# Reading a nanobody interface on an S-Ena appendage

The surface this nanobody covers is a patch of strands and neighboring loops, mixing nonpolar, polar and charged side chains. It belongs to the S-Ena type endospore appendage of Bacillus thuringiensis. All structures and outcomes here are model predictions, so experiments might show something different.

Target sequence: MSTCKKIIYSKANPACCPNPEVIVTENCQDLINISDTTTPTTIWRSPNSYISFTFFVNPEAISPASLVITNNNATLPAIIVQPGTSVTRTFRGITLITVAATDAGETTSGRLCFKLYKQVTL

Starting nanobody: EVQLQASGGGLVQPGGSLRLSCAASGIIVSTYVMSWYRQAPGKQREVVATILPTGRPAYQDSVEGRFTISRDMAKNTVYLQMNSLKPEDTAVYFCNANTKGETARKYWGQGTQVTVSS

Co-folded model of the target and the binder:
Amino acid sequence: MSTCKKIIYSKANPACCPNPEVIVTENCQDLINISDTTTPTTIWRSPNSYISFTFFVNPEAISPASLVITNNNATLPAIIVQPGTSVTRTFRGITLITVAATDAGETTSGRLCFKLYKQVTL
Amino acid sequence: EVQLQASGGGLVQPGGSLRLSCAASGIIVSTYVMSWYRQAPGKQREVVATILPTGRPAYQDSVEGRFTISRDMAKNTVYLQMNSLKPEDTAVYFCNANTKGETARKYWGQGTQVTVSS
Repeated sequence: MSTCKKIIYSKANPACCPNPEVIVTENCQDLINISDTTTPTTIWRSPNSYISFTFFVNPEAISPASLVITNNNATLPAIIVQPGTSVTRTFRGITLITVAATDAGETTSGRLCFKLYKQVTL
Repeated sequence: EVQLQASGGGLVQPGGSLRLSCAASGIIVSTYVMSWYRQAPGKQREVVATILPTGRPAYQDSVEGRFTISRDMAKNTVYLQMNSLKPEDTAVYFCNANTKGETARKYWGQGTQVTVSS
């Protein structure tokens, strides 16, 4: 139903809907011991959300490993992040994001920052 | 015995295209994580593109939109189509196959030289 509620008591007009509230969540966290592609790490899961995130991999002196970032839309390519770099992406309609080290048998680490825009109806 | 035969390198002008091929024997490409790496003079080897067993490609930002990784299951071959080539793409390109899991087996092909210059 596309009807609006209006405190001004205009019933003959589907005039103005209250603007939906947008909850903005921003967070950063360190991820450690990220396994290769056989055991991907879920870094975000939500029903229907709009999200932007930046991810980078901390290079270790002994074994720099790249990361692959995968979302649940199989029509989009996954993203490779080189050690010491970062990537920013905005996703819509994505409910799952996973990460994994690209090198078999390696682990790696990274920092995840995200900004989540979630529309709620009150 | 596992062999990865890389080919298709060469000299090309900026803006040009090349297609690299990695013919595999001793493994089935769809059961491995197949990747192209490159190493430019004085730089560390880096992963350029990966194709997962599911067929999903992955790219580093510097090549996304210009390079396409694909595979032909009938020929057991992985390809890297490189378009809009730039001088910074000059490197030796290597085909790689990774096993899934903690018992890492990594197979490397011989390099094929790609040179982008006028």

Numbering runs sequentially along each chain, without an antibody scheme. Target residues are always labelled as such; all others are the binder's. Each swap is made on the baseline, the best design so far, and compared with it.

## Trial 1

Q: P57 in CDR2 rests against target P77 and hydrogen-bonds, backbone to backbone, with target A78. How would P57I change the predicted interaction?

A: It would weaken it greatly, leaving no reliable pose. Proline's ring restricts the backbone and may hold this segment in shape for pairing.

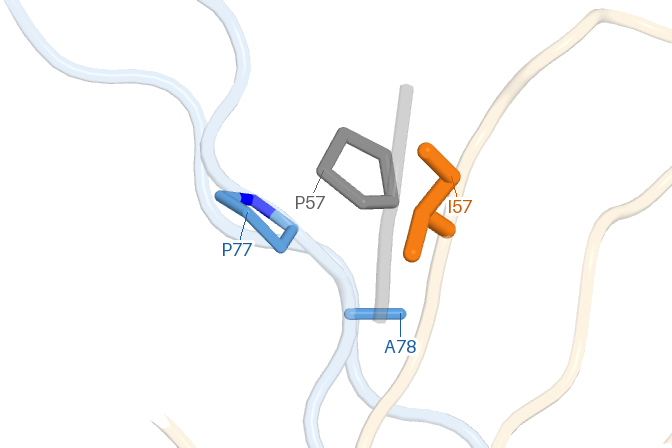
P57I near target P77 and A78, with the old side chain gray, the new one orange and target residues blue. These views use one predicted model apiece and draw its polar contacts as dashes; only those that persist from model to model count as bonds in the text.

## Trial 2

Q: T50 in CDR2 just grazes target I80. Does T50R improve predicted binding?

A: No, it makes it far worse, and the binder cannot be placed with confidence. A long, charged arginine probably finds too little room where a small threonine fits.

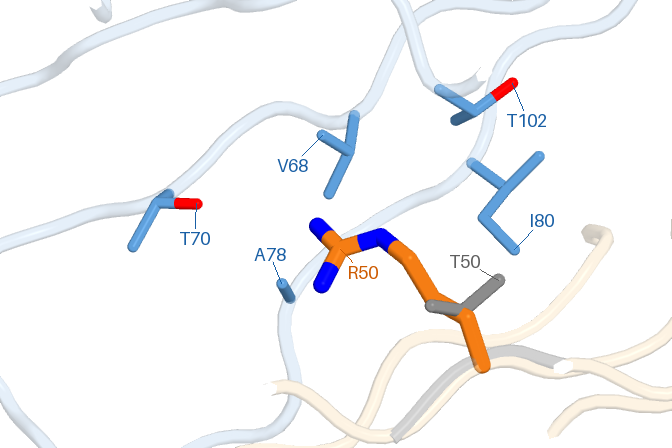
T50R laid onto the earlier pose, near target V68, T70, A78, I80 and T102.

## Trial 3

Q: Y59 in CDR2 lies against target P77, while its backbone pairs with target A78 and I80. Is predicted binding enhanced by Y59G?

A: No, it is sharply diminished, with no dependable pose. Glycine removes the ring and loosens the backbone, likely undermining both packing and pairing.

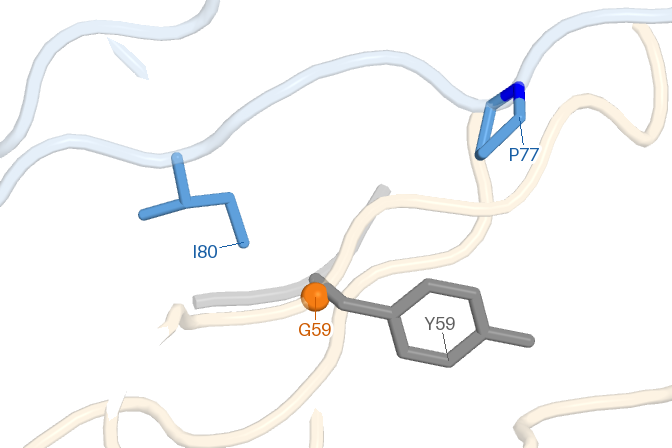
Y59G beside target P77 and I80.

## Trial 4

Q: N98 in CDR3 sits against target A104. How would N98I alter the modelled interaction?

A: It would weaken it severely, and no convincing pose emerges. Branched, nonpolar isoleucine may fit poorly here, and it lacks an amide to bond with the target loop's backbone.

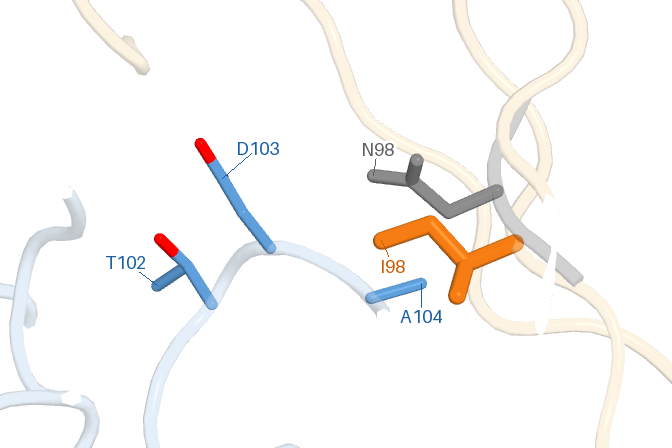
N98I near target T102, D103 and A104.

## Trial 5

Q: K106 in CDR3 forms a salt bridge with target E106. Does K106N improve expected binding?

A: No, it makes it much worse, leaving the pose uncertain. Asparagine is shorter and neutral, so it probably cannot replace lysine's attraction to this acidic loop.

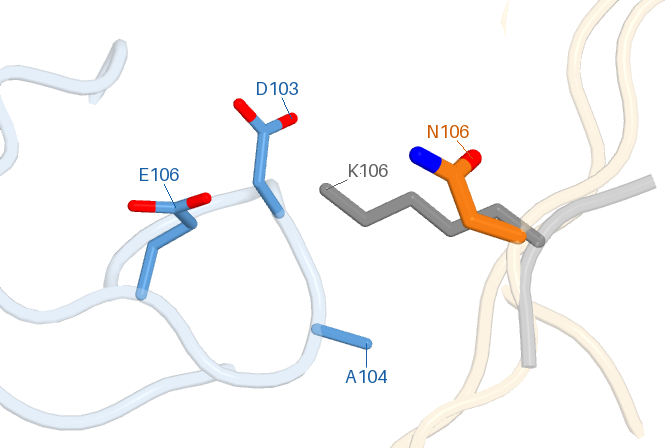
K106N near target D103, A104 and E106.

## Trial 6

Q: R56 in CDR2 leans on target T70 and hydrogen-bonds to the backbone of target N71, N73 and L76, as well as to the N71 side chain. Is modelled binding enhanced by R56H?

A: No, it is greatly diminished, and no trustworthy pose remains. Histidine likely lacks the reach and the array of hydrogen-bond donors that let arginine tie this loop together.

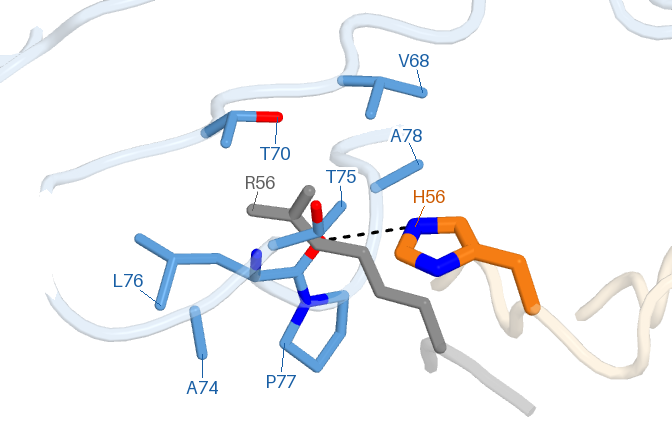
R56H among target V68, T70 and A74 through A78.

## Trial 7

Q: Y59 still lies on target P77 and pairs with target A78 and I80. How would Y59W change the predicted interaction?

A: It would weaken it, and the pose becomes unreliable. Tryptophan is aromatic too, but its larger double ring may not settle where tyrosine does.

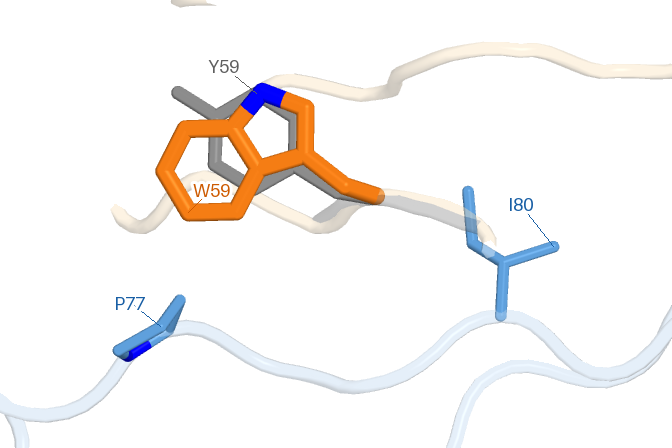
Y59W beside target P77 and I80.

## Trial 8

Q: The binder's A104, in CDR3, rests against the target's own A104. Does A104V improve predicted binding?

A: Yes, and it joins the baseline. V104 keeps that contact, and K106 gains a hydrogen bond to the backbone of target A104. The extra methyl groups may give a snugger nonpolar fit that steadies CDR3.

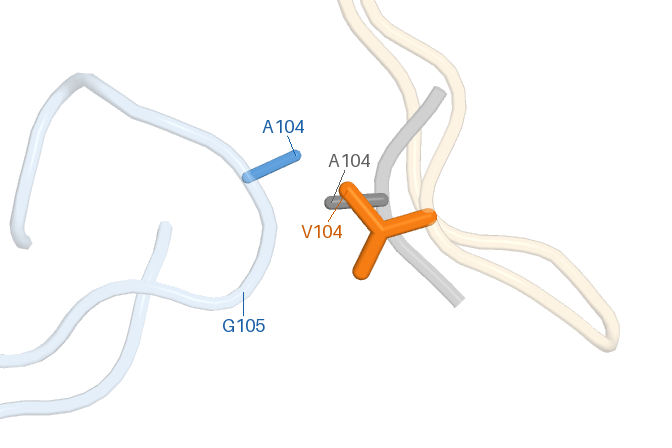
A104V next to target A104 and G105.

## Trial 9

Q: On the A104V baseline, K100 in CDR3 brushes target D36, T38, A104 and G105. Is expected binding enhanced by K100R?

A: No, it is diminished. R100 merely grazes target T38. It keeps the positive charge but forms no salt bridge in this pose, so its larger head seems to earn nothing.

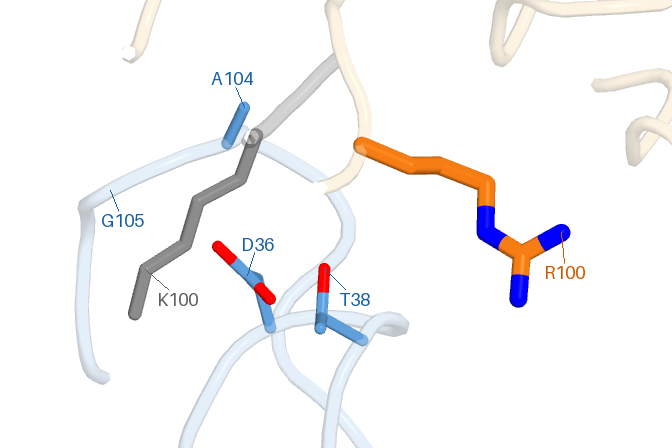
K100R near target D36, T38, A104 and G105.

## Trial 10

Q: With V104 in place, Y59 retains its contact with target P77 and its pairing with target A78 and I80. How would Y59F affect the computed interaction?

A: It would weaken it. F59 preserves all those contacts, though R56 comes away from target T70. Tyrosine's hydroxyl may matter, but the contacts do not show how.

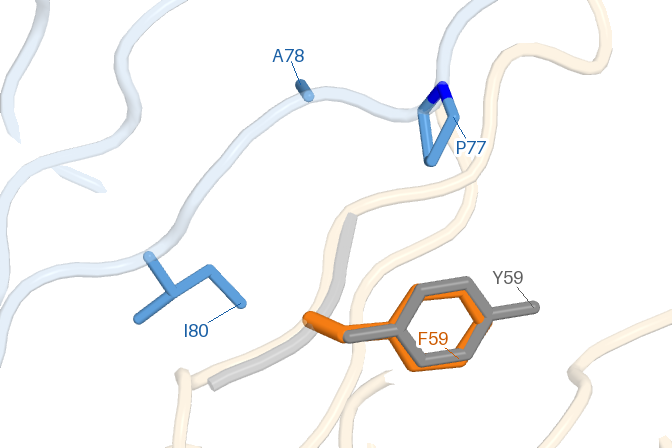
Y59F beside target P77, A78 and I80.

## Trial 11

Q: T99 in CDR3 makes only glancing contact with target A104. Does T99Q improve modelled binding?

A: Yes, so the baseline now carries A104V and T99Q. Q99 touches target A104 just as lightly, and R56 loses its packing against target T70. These contacts do not explain the gain; perhaps unbranched glutamine lets CDR3 settle differently.

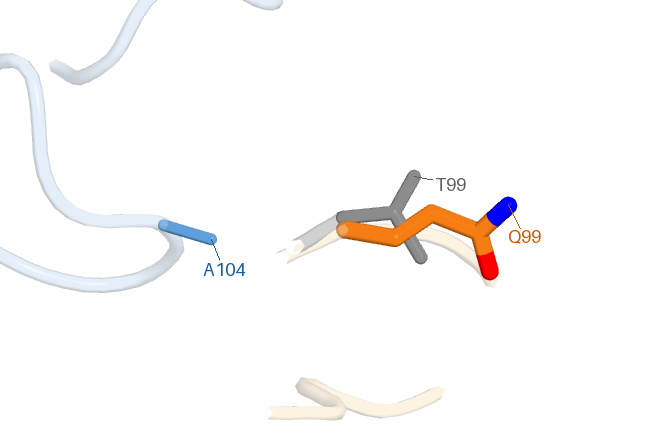
T99Q next to target A104.

## Trial 12

Q: L52 in CDR2 lightly touches target T37. Is predicted binding enhanced by L52R?

A: No, it is strongly diminished, with no credible pose. As at position 50, the likely trouble is a long, charged side chain in a confined space.

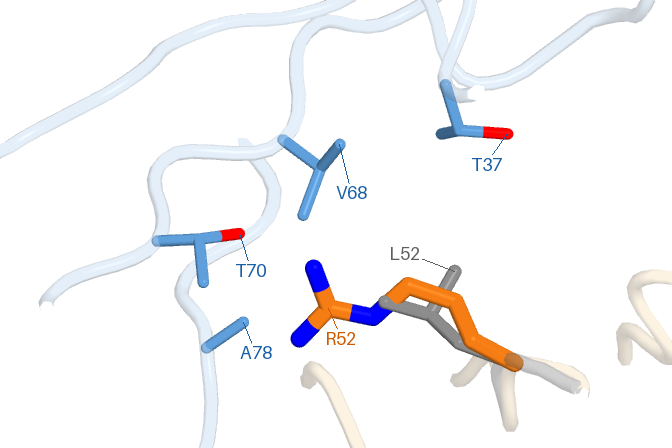
L52R laid onto the earlier pose, near target T37, V68, T70 and A78.

## Trial 13

Q: Y59 holds the same contacts with target P77, A78 and I80 after both CDR3 swaps. How would Y59G change the predicted interaction on this baseline?

A: It would again weaken it greatly. G59 keeps only the backbone bond to target I80, while P57 slips off target P77 and Q60 off target I80. A new salt bridge from E64 to target R89 does not compensate. The tyrosine appears to keep its neighbors seated too.

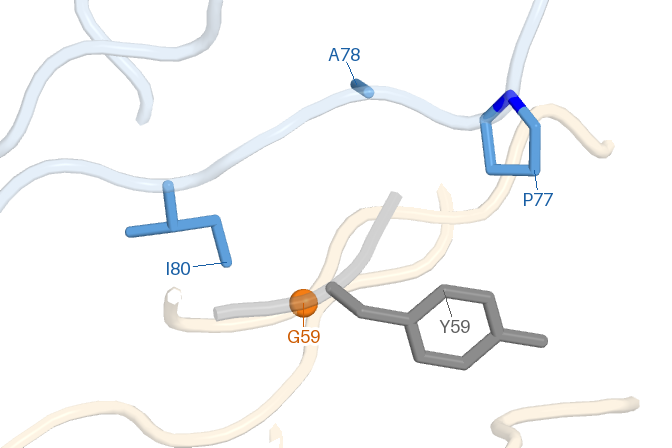
Y59G near target P77, A78 and I80.

## Trial 14

Q: R56 now rests on target A74 and still hydrogen-bonds to target N71, N73 and L76. Does R56V improve expected binding?

A: No, it makes it far worse. V56 only skims target L76 and A78, and Q60 leaves target I80. New contacts appear, from V47 to target P64, L52 to target T37 and E64 to target R89, but they apparently cannot replace arginine's hydrogen bonds.

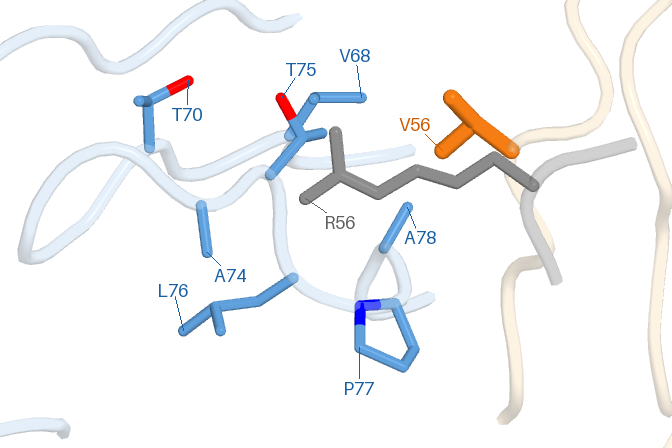
R56V among target V68, T70 and A74 through A78.

## Trial 15

Q: With Q99 beside it, K100 still brushes target D36, T38, A104 and G105. Is predicted binding enhanced by K100R here?

A: Yes, it is enhanced, and the swap is kept. R100 presses against target D36 and T38, forms a salt bridge with target D36 and hydrogen-bonds to target T39. The baseline differs from that of trial 9 only by T99Q, so glutamine may position the loop for arginine to reach these partners.

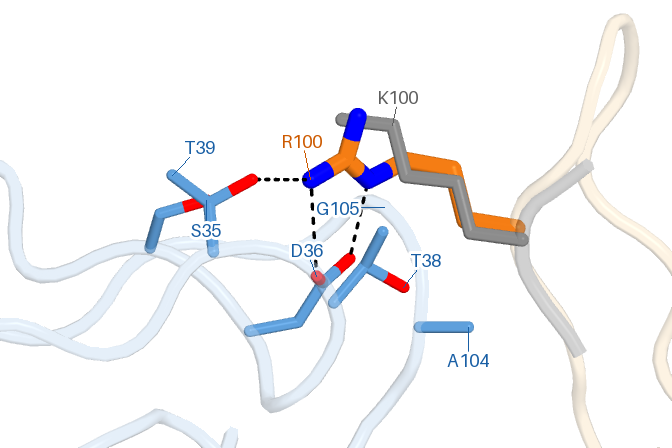
K100R near target S35, D36, T38, T39, A104 and G105.

## Trial 16

Q: K106 now makes salt bridges with target D103 and E106 and bonds to the backbone of target A104. How would K106Y change the modelled interaction?

A: It would weaken it severely. Y106 hardly reaches either acid, and R56 loses contact with target A74. As with asparagine, the missing positive charge is the likely cause.

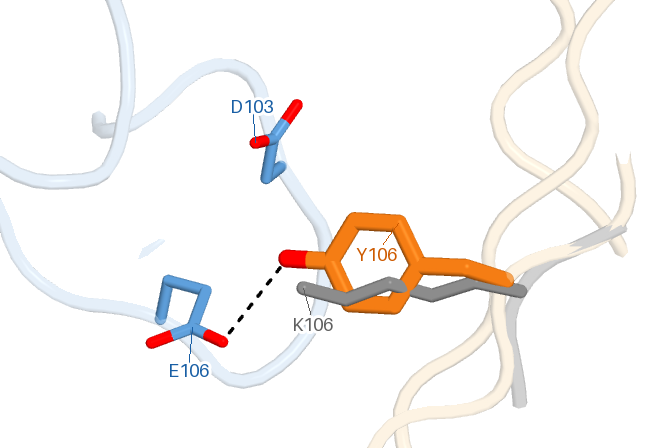
K106Y near target D103 and E106, with the old binder laid onto the new pose.

## Trial 17

Q: P57 continues to sit on target P77 and pair with target A78. Does P57T improve computed binding?

A: No, it makes it much worse. T57 keeps the backbone bond but loses the packing, and R56 lets go of target A74 and the backbone of target N73. Together with P57I, this suggests that proline both fits its partner and helps aim R56.

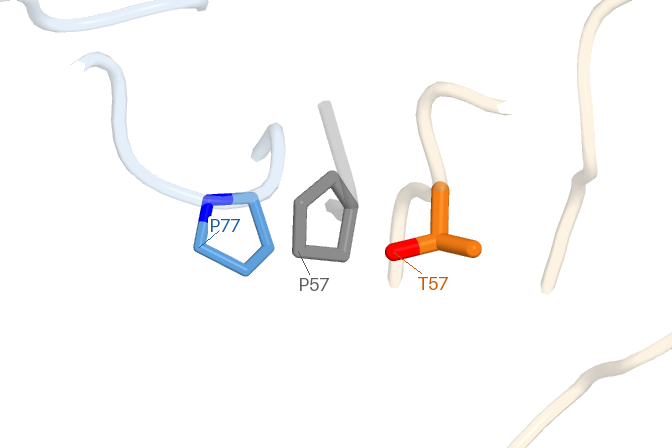
P57T beside target P77.

## Trial 18

Q: Y59 remains against target P77, its backbone paired with target A78 and I80. Is predicted binding enhanced by Y59R?

A: No, it is diminished. R59 keeps both backbone pairings but no longer lies on target P77. A flexible, charged chain probably suits proline's surface less well than a tyrosine ring does.

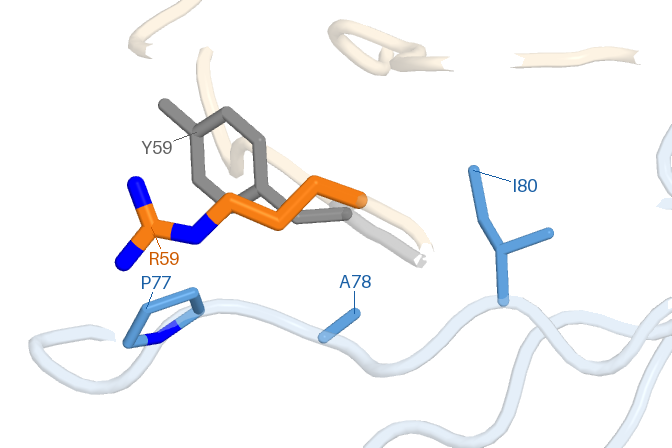
Y59R near target P77, A78 and I80.

## The resulting design

The best design is that of trial 15, carrying T99Q, K100R and A104V. It is predicted to bind far better than the start, with a confidently modelled interface.

Final sequence: EVQLQASGGGLVQPGGSLRLSCAASGIIVSTYVMSWYRQAPGKQREVVATILPTGRPAYQDSVEGRFTISRDMAKNTVYLQMNSLKPEDTAVYFCNANQRGETVRKYWGQGTQVTVSS

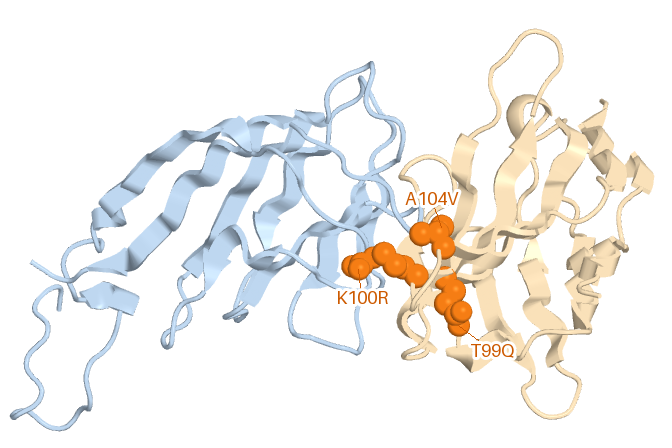
The whole final complex, target pale blue and binder pale orange, with changed side chains as orange spheres.

## What this target wants

In CDR2, the predictions favor arginine at 56 to hydrogen-bond into the target loop from N71 to L76. They favor proline at 57 and tyrosine at 59, both resting on target P77 while the backbone pairs with target A78 and I80. Framework residues V47 and Q60, along with A58 in CDR2, also cover target I80, and D61 pairs with target R89, though no trial varies these.

In CDR3, they favor positive charges that reach the target's acids: lysine at 106 for target D103 and E106, and arginine at 100 for target D36, provided glutamine occupies 99. Against target A104, they prefer valine at 104 and asparagine at 98, which bonds to its backbone in the final model.

They argue against arginine at 50 or 52, isoleucine at 98, a neutral residue at 106, and every replacement tried at 56, 57 and 59, even one as close as phenylalanine for tyrosine.